# Mutating a nanobody against a Leptospira nucleotidyltransferase domain protein

The target is a nucleotidyltransferase domain protein from Leptospira.

Target sequence: MSVIVFPKRDPFGGMSREELMEKIRFSIRDKAIQAYLFGSIARNEEHAYSDVDLILILNTKVPFLNRPELFPELLALPVELNLFVYTPQEWEKVRNQSKYPGFWKSVFEDMIPLIKNLS

Starting nanobody, numbered sequentially along its chain: EVQLLESGGGLVQPGGSLRLSCAASGRFDVLLSRAWFRQAPGKERELVSEIFVNGGTYYADSVKGRFTISRDNSKNTLYLQMNSLKPEDTAVYYCNAFGFRGDDLDDYWGQGTLVTVSS

Folding the sequences together gives this model.
């Protein structure tokens, strides 16, 4: 008698958490001013279907919906990625939304910086 | 130019219902969220409910279970169904949109519609 064992679904694409973070840091180097991880992975509450929720801050003239295309290495990662790219000016307006209870306040409470020193 | 126009306010007895509408003229290149705020005399404006582009919603604790936010994207209209109204719901209700017009991310506000809950 044989049993077929299917691999467990893995939100980190077969990597450790730290390996994934390092690949993300490498992919955004020299492009992003700031970056934040948020959501269930940032809270250590991930499950099999969790997305990698990532905010990037950079100066750009590219329209909002086309900005993920600036990061083909991120898009190629073997994970479910939600990528949100803002300019510094846009990010300040998003920060202002966090003064109200709700989604953005939650994000700002839980988010983790991925770029700690810009130099 | 984007204009937001609220309607549906009025005088209603406690326990009654009202449905607010907010029609938007003009276009957003990317709409991130829509919201209802309210301001009672002598008080600060407060967030009542918000709906995000992904369909996620927020409700203030004071209105949960009584109010329902919804949208009709084909009519470019936001709604607030208000049931089991109480005197403390008396306020001017403002609709809000947060989104991109061209390269600018900003808030847009309506002029307000008065809701009075009184016997």
């Amino acid at each position: 008698m044989s049993v077929i064992v299917f691999p467990k679904r893995d939100p980190f694409g077969g990597m450790s958490r730290e390996e994934l973070m390092e690949k993300i840091r490498f992919s955004i180097r020299d492009k992003a001013i700031q970056a934040y991880l948020f959501g269930s992975i940032a809270r250590n509450e991930e499950h099999a279907y969790s997305d990698v929720d990532l905010i990037l801050i950079l100066n750009t003239k590219v329209p909002f919906l086309n900005r993920p295309e600036l990061f083909p290495e991120l898009l190629a990662l073997p994970v479910e990625l939600n990528l949100f790219v803002y300019t510094p000016q846009e990010w300040e307006k998003v920060r202002n939304q966090s003064k109200y209870p709700g989604f953005w306040k939650s994000v700002f409470e839980d988010m983790i910086p991925l770029i700690k020193n810009l130099s | 130019e984007v204009q937001l126009l609220e309607s549906g306010g009025g005088l209603v007895q406690p326990g009654g219902s009202l449905r607010l509408s907010c029609a938007a003229s003009g276009r957003f290149d990317v709409l991130l969220s829509r919201a209802w705020f309210r301001q009672a005399p002598g008080k600060e404006r407060e967030l009542v409910s918000e709906i995000f582009v992904n369909g996620g919603t927020y409700y203030a604790d004071s209105v949960k279970g009584r109010f329902t936010i919804s949208r009709d994207n084909s009519k470019n209209t936001l709604y607030l169904q208000m049931n089991s109204l109480k005197p403390e719901d008396t306020a001017v209700y403002y609709c809000n949109a947060f989104g991109f017009r061209g390269d600018d991310l900003d808030d847009y506000w309506g002029q307000g519609t008065l809701v009075t809950v009184s016997s």

Every structure and binding effect we discuss is a model prediction, and none should be taken as an experimental result.

## 1. L32->F and L105->Y

We begin with L32->F in CDR1 and L105->Y in CDR3, and the calculation strongly disfavors the pair. In the starting nanobody, L32 only grazes the target's F64, while L105 rests against the target's E90 and hydrogen-bonds to its K93 through the backbone. With both leucines turned into aromatics, the model cannot place the nanobody reliably. Perhaps one ring is too bulky, but we cannot tell which. The starting design remains the running best.

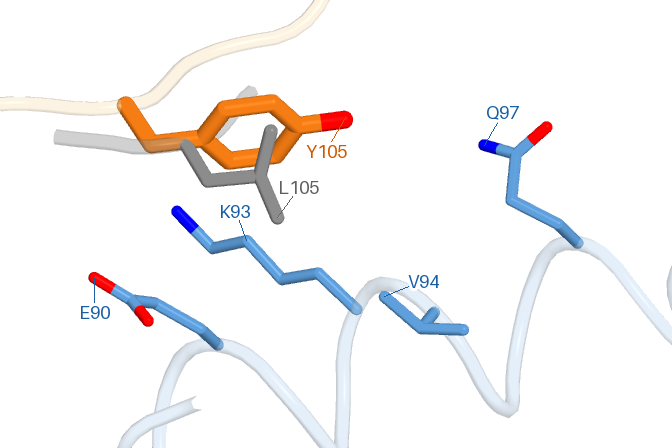
L105->Y overlaid on the earlier design's pose, with the old side chain in gray, the new one in orange, and target E90, K93, V94 and Q97 in blue. Dashes in these pictures mark polar contacts in a single prediction; the text counts only contacts that most of the models share.

## 2. F100->Y

Next comes F100->Y in CDR3, which underperforms in silico. The nanobody's phenylalanine lies against F64 and E90, both on target helices. Tyrosine keeps those contacts and adds a hydrogen bond to E90. That looks like a gain, so the contacts do not explain the result, and we keep phenylalanine.

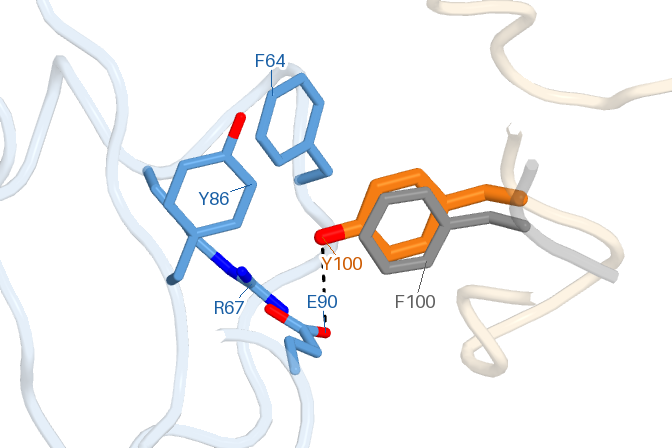
F100->Y with target F64, R67, Y86 and E90.

## 3. Y58->I

Y58->I, in CDR2, is expected to hurt badly. The tyrosine covers P101 and G102 in a target loop, and with isoleucine there is no dependable model of the complex. Proline and glycine offer a shallow surface that a flat ring can lie across, and a shorter, branched side chain probably covers it poorly. Tyrosine stays.

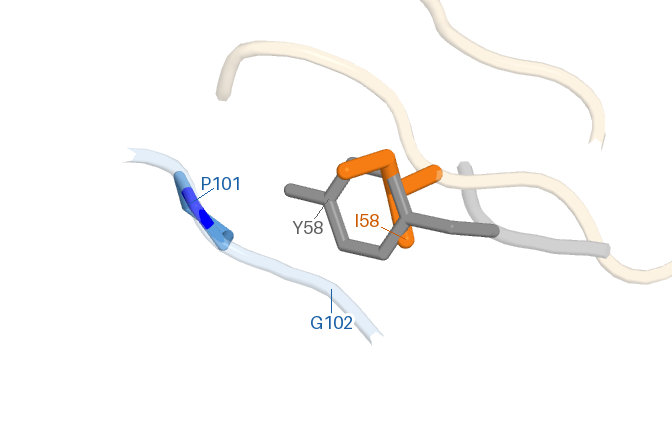
Y58->I beside target P101 and G102.

## 4. F98->D

Now take F98->D in CDR3, which the calculation disfavors by a wide margin. F98 sits against K93, V94 and Q97 along a target helix. You might imagine aspartate pairing with that lysine, but the model settles on no trustworthy pose. The likely problem is that a small, charged group cannot replace a broad nonpolar face against valine and the carbon portions of lysine and glutamine. We drop the mutation.

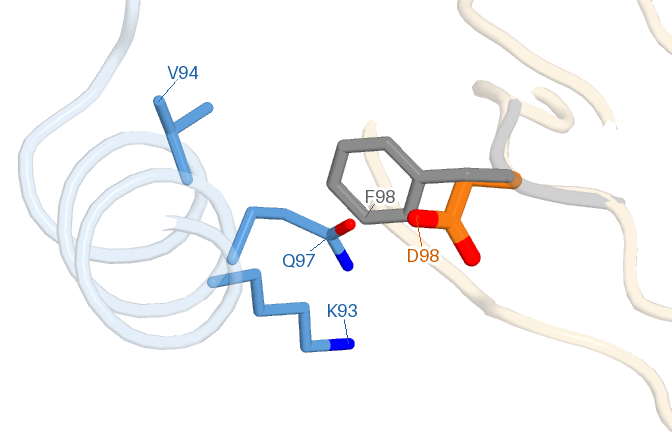
F98->D overlaid on the earlier design's pose, with target K93, V94 and Q97.

## 5. F100->I

With F100->I, the variant underperforms severely in silico. The ring that met the target's F64 and E90 is gone, and the nanobody's placement becomes uncertain. Isoleucine is hydrophobic too, so nonpolar character alone seems insufficient here. The reach and flatness of a ring probably matter, and we stay with the starting design.

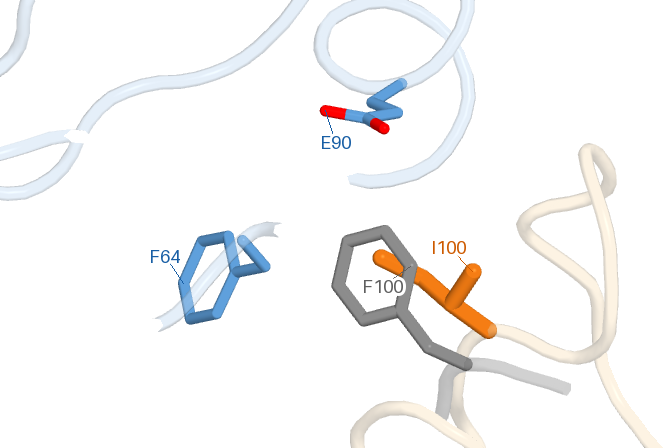
F100->I overlaid on the earlier design's pose, with target F64 and E90.

## 6. Y58->F

Y58->F leaves the prediction essentially unchanged. Phenylalanine covers the target's P101 and G102 as tyrosine does, and elsewhere the nanobody's L105 settles against target K93. Set this beside the isoleucine variant, and the ring appears to be what counts, with the hydroxyl dispensable in this design. With no gain, we keep Y58.

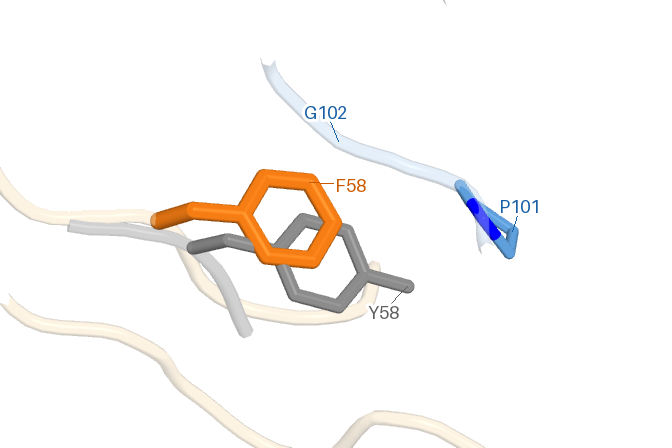
Y58->F beside target P101 and G102.

## 7. S33->T

In CDR1 we try S33->T, and the calculation favors it. Serine has no lasting contact with the target, whereas threonine, larger by a methyl group, reaches the target's W104.

The surroundings change as well. The nanobody's F98 also meets W104, its E50 hydrogen-bonds to the backbone of target F103, and its L105 leans on target K93, although its D106 loses a salt bridge to that lysine. A snugger fit around the tryptophan plausibly outweighs the lost charge pair. This variant becomes the running best.

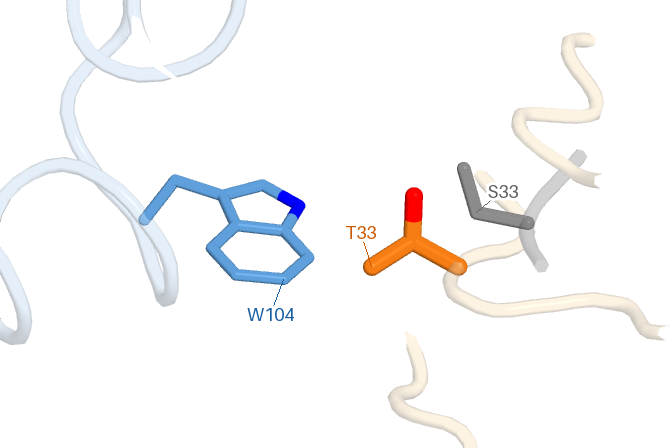
S33->T next to target W104.

## 8. F100->Y

On the design carrying T33, F100->Y is neutral in the calculation. Once again, tyrosine preserves the contacts with the target's F64 and E90 and donates a hydrogen bond to E90. The same local chemistry was unfavorable earlier, so the bond is no guarantee of a gain, perhaps because both partners must give up water to form it. The running best keeps F100.

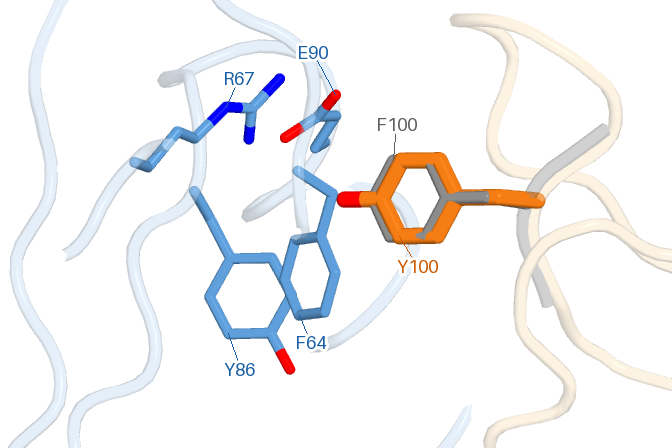
F100->Y on the T33 design, with target F64, R67, Y86 and E90.

## 9. V53->A and F98->L

Together, V53->A in CDR2 and F98->L in CDR3 are expected to hurt a great deal. V53 merely brushes the target's F84, and alanine loses that touch. F98 spans the target's K93, V94, Q97 and W104, but leucine holds only Q97. The nanobody's T33 also comes away from W104. The larger contact loss makes position 98 the natural suspect, though this pair cannot establish it. Neither mutation is kept.

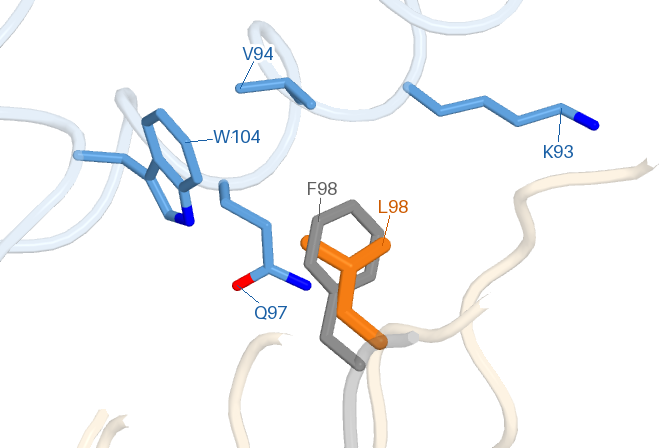
F98->L with target K93, V94, Q97 and W104.

## 10. F52->H and F100->Y

Here F52->H in CDR2 accompanies F100->Y, and the variant outperforms the running best in silico. Histidine lies against the target's F103, as phenylalanine did, offering a smaller and more polar ring. The nanobody's new Y100 makes its familiar contacts with target F64 and E90, hydrogen bond included.

Tyrosine alone was neutral on this background, which points to histidine or to the combination. We have no variant with histidine alone, and its contacts do not reveal the reason. Both mutations go forward.

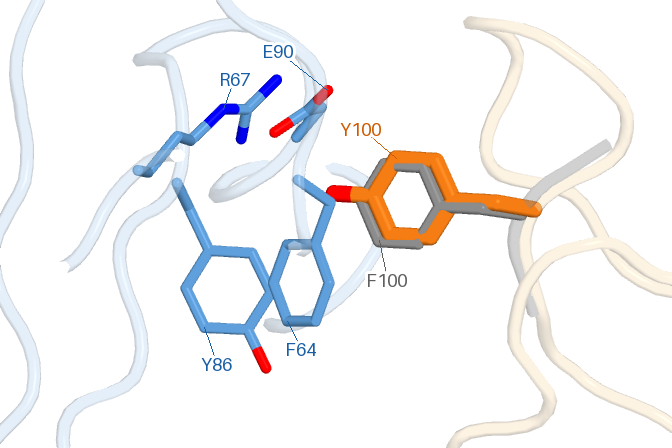
F100->Y in the variant that also carries F52->H, with target F64, R67, Y86 and E90.

## 11. T33->V and Y100->S

The calculation heavily disfavors our next pair, the nanobody mutations T33->V and Y100->S. T33 had been touching the target's W104, and Y100 its F64 and E90, but now no convincing pose emerges. Valine keeps threonine's shape without the hydroxyl, while serine keeps a hydroxyl without tyrosine's ring. Losing the ring would fit what we saw with isoleucine at position 100, but valine may contribute too. We retain both earlier residues.

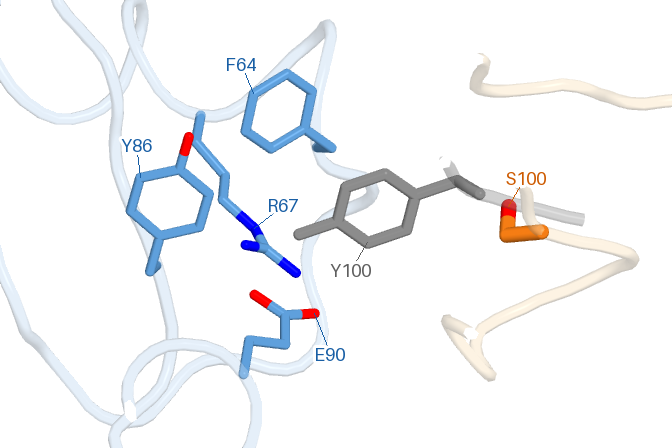
Nanobody Y100->S overlaid on the earlier design's pose, with target F64, R67, Y86 and E90.

## 12. V30->F and N54->T

V30->F in CDR1 and N54->T in CDR2 are, as a pair, expected to help. Phenylalanine meets the same target residues as valine, F64 and L65, with more nonpolar surface to offer. Position 54 goes from skimming the target's F103 to resting on its strand residues N82 and F84.

Meanwhile, the nanobody's L32 leaves target F64 for F84 and Y86, and its T33 gains a hydrogen bond to target W104. The benefit may come from this broader coverage of the strand surface, though we cannot divide the credit between the mutations. This is our new running best.

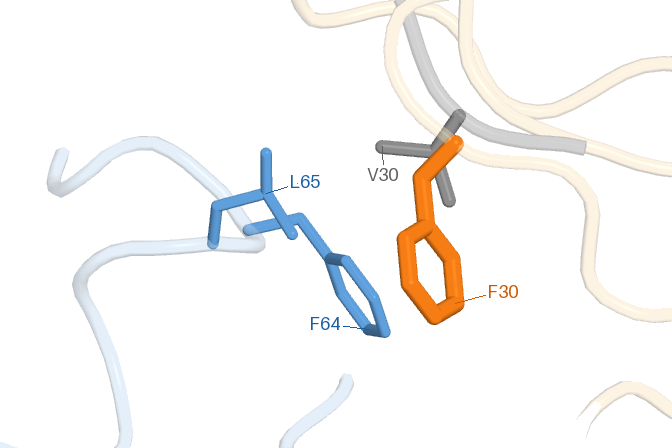
V30->F against target F64 and L65.

## 13. G99->A and D104->E

Within CDR3, G99->A and D104->E make no appreciable difference in silico. Position 99 has no sustained target contact as either residue. Glutamate, longer than aspartate, reaches the target's K93 and forms a new salt bridge. However, the nanobody's T54 slips off target N82, and its L105 no longer packs against K93. The changes may cancel, or an exposed salt bridge may simply be worth little. We keep neither mutation.

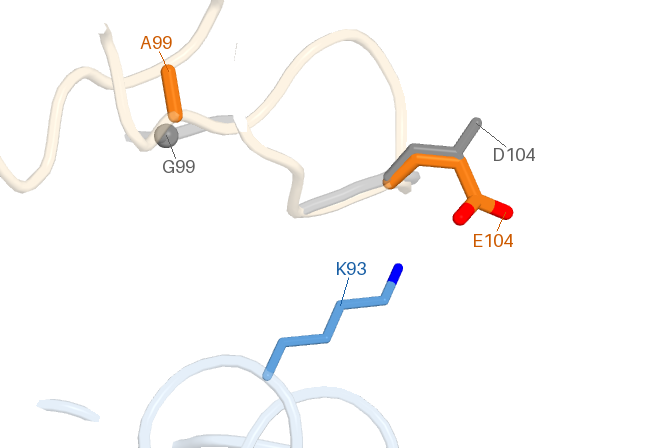
D104->E and G99->A, shown with target K93.

## 14. V53->A and D107->N

Combining V53->A with D107->N in CDR3 is about neutral in the calculation. V53 by now packs against the target's F84, and alanine gives that up. D107 hydrogen-bonds to the target's Q97, which asparagine only grazes. Neither contact seems essential, then. This also strengthens our suspicion of F98->L in variant 9, although the background differs. The running best stands.

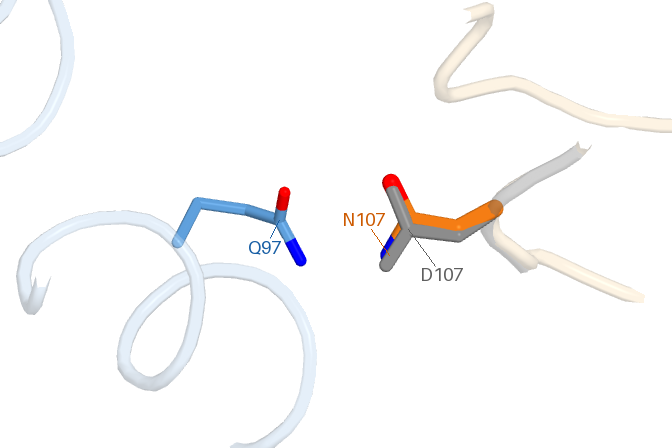
D107->N beside target Q97.

## 15. F30->N

F30->N is disfavored by the calculation. Asparagine still touches the target's F64 and L65, and the nanobody's L32 returns to F64. But touching a surface is different from suiting it. A small polar amide probably buries less of this hydrophobic patch and finds no hydrogen-bonding partner in those side chains. We hold on to F30.

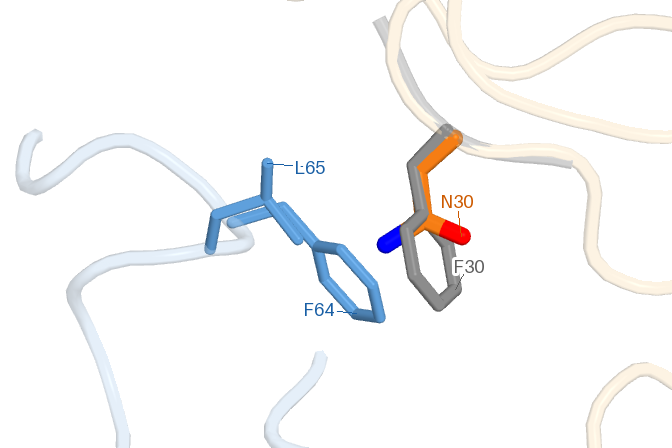
F30->N against target F64 and L65.

## 16. H52->M and F98->T

The variant with H52->M and F98->T underperforms sharply in silico. In the running best, H52 nestles among the target's F84, F103 and W104, and F98 reaches its K93, V94, Q97 and W104. Replace both rings around that tryptophan, and the model cannot position the nanobody with confidence. This agrees with the other variants that remove F98, but leaves methionine's own effect unknown. Both mutations are discarded.

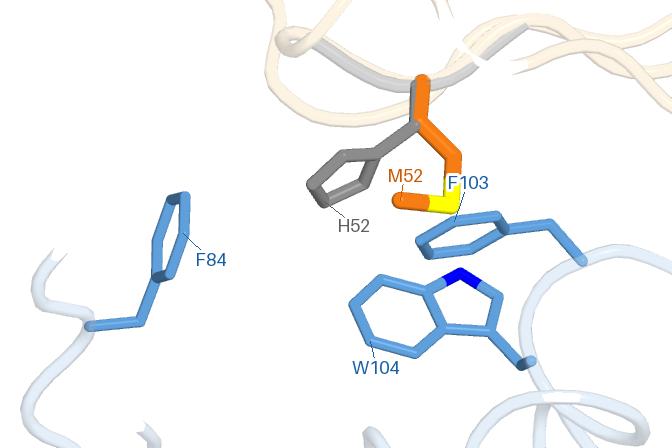
H52->M overlaid on the earlier design's pose, with target F84, F103 and W104.

## 17. G56->S

G56->S, in CDR2, leaves the predicted binding about where it was. Glycine has no persistent target contact, and serine reaches the target's F103. A small polar side chain presumably gains little from touching that ring, so glycine stays.

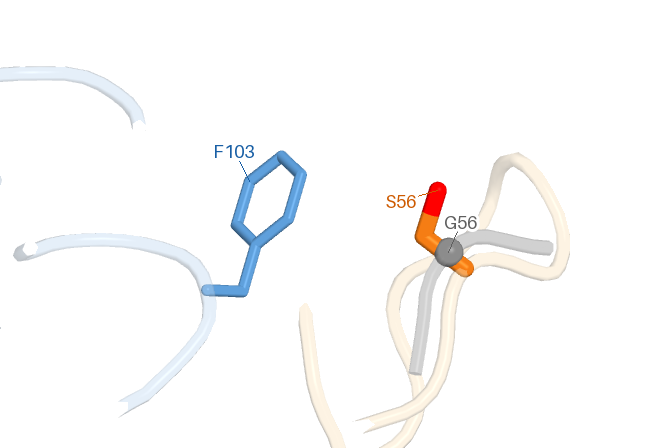
G56->S next to target F103.

## What the target asks of a binder

The best design overall is variant 12, carrying V30->F, S33->T, F52->H, N54->T and F100->Y. The calculation favors it strongly over the starting nanobody and models its interface with confidence.

Final sequence: EVQLLESGGGLVQPGGSLRLSCAASGRFDFLLTRAWFRQAPGKERELVSEIHVTGGTYYADSVKGRFTISRDNSKNTLYLQMNSLKPEDTAVYYCNAFGYRGDDLDDYWGQGTLVTVSS

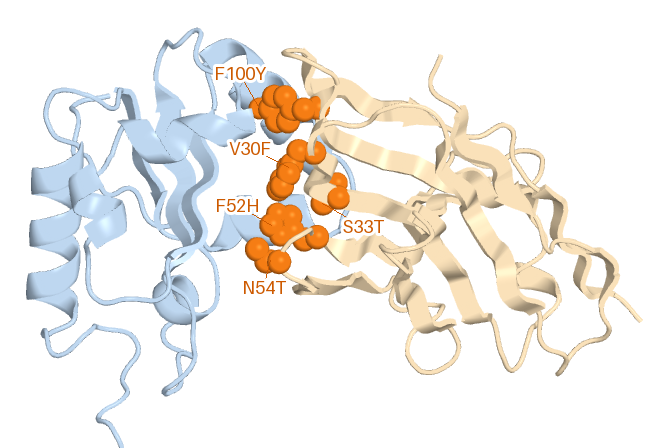
The whole final complex, with the target in pale blue, the nanobody in pale orange, and side chains that differ from the start as orange spheres.

So what do the predictions favor? Above all, aromatic rings at three nanobody positions: phenylalanine at 98 against the target's K93, V94, Q97 and W104; a ring at 100 against its F64 and E90; and tyrosine or phenylalanine at 58 over its P101 and G102. Position 30 prefers phenylalanine to a polar amide against target F64 and L65.

Around the target's F84, F103 and W104, the favored design uses compact residues that combine packing with some polarity: T33, H52 and T54, of which only T33 was tested alone. The nanobody's L32 and L105 extend the packing to target Y86. Its E50 hydrogen-bonds to the backbone of target F103, and its framework F37 and L47 cover the target's Y100, though these three were never varied.

The predictions argue against replacing the rings at 58, 98 or 100 with smaller or nonaromatic side chains, and against enlarging both L32 and L105 to aromatics. They also give little reason to chase an extra salt bridge to target K93 or a hydrogen bond to target E90 for its own sake. What they favor is close, well-shaped coverage of the target's hydrophobic surface.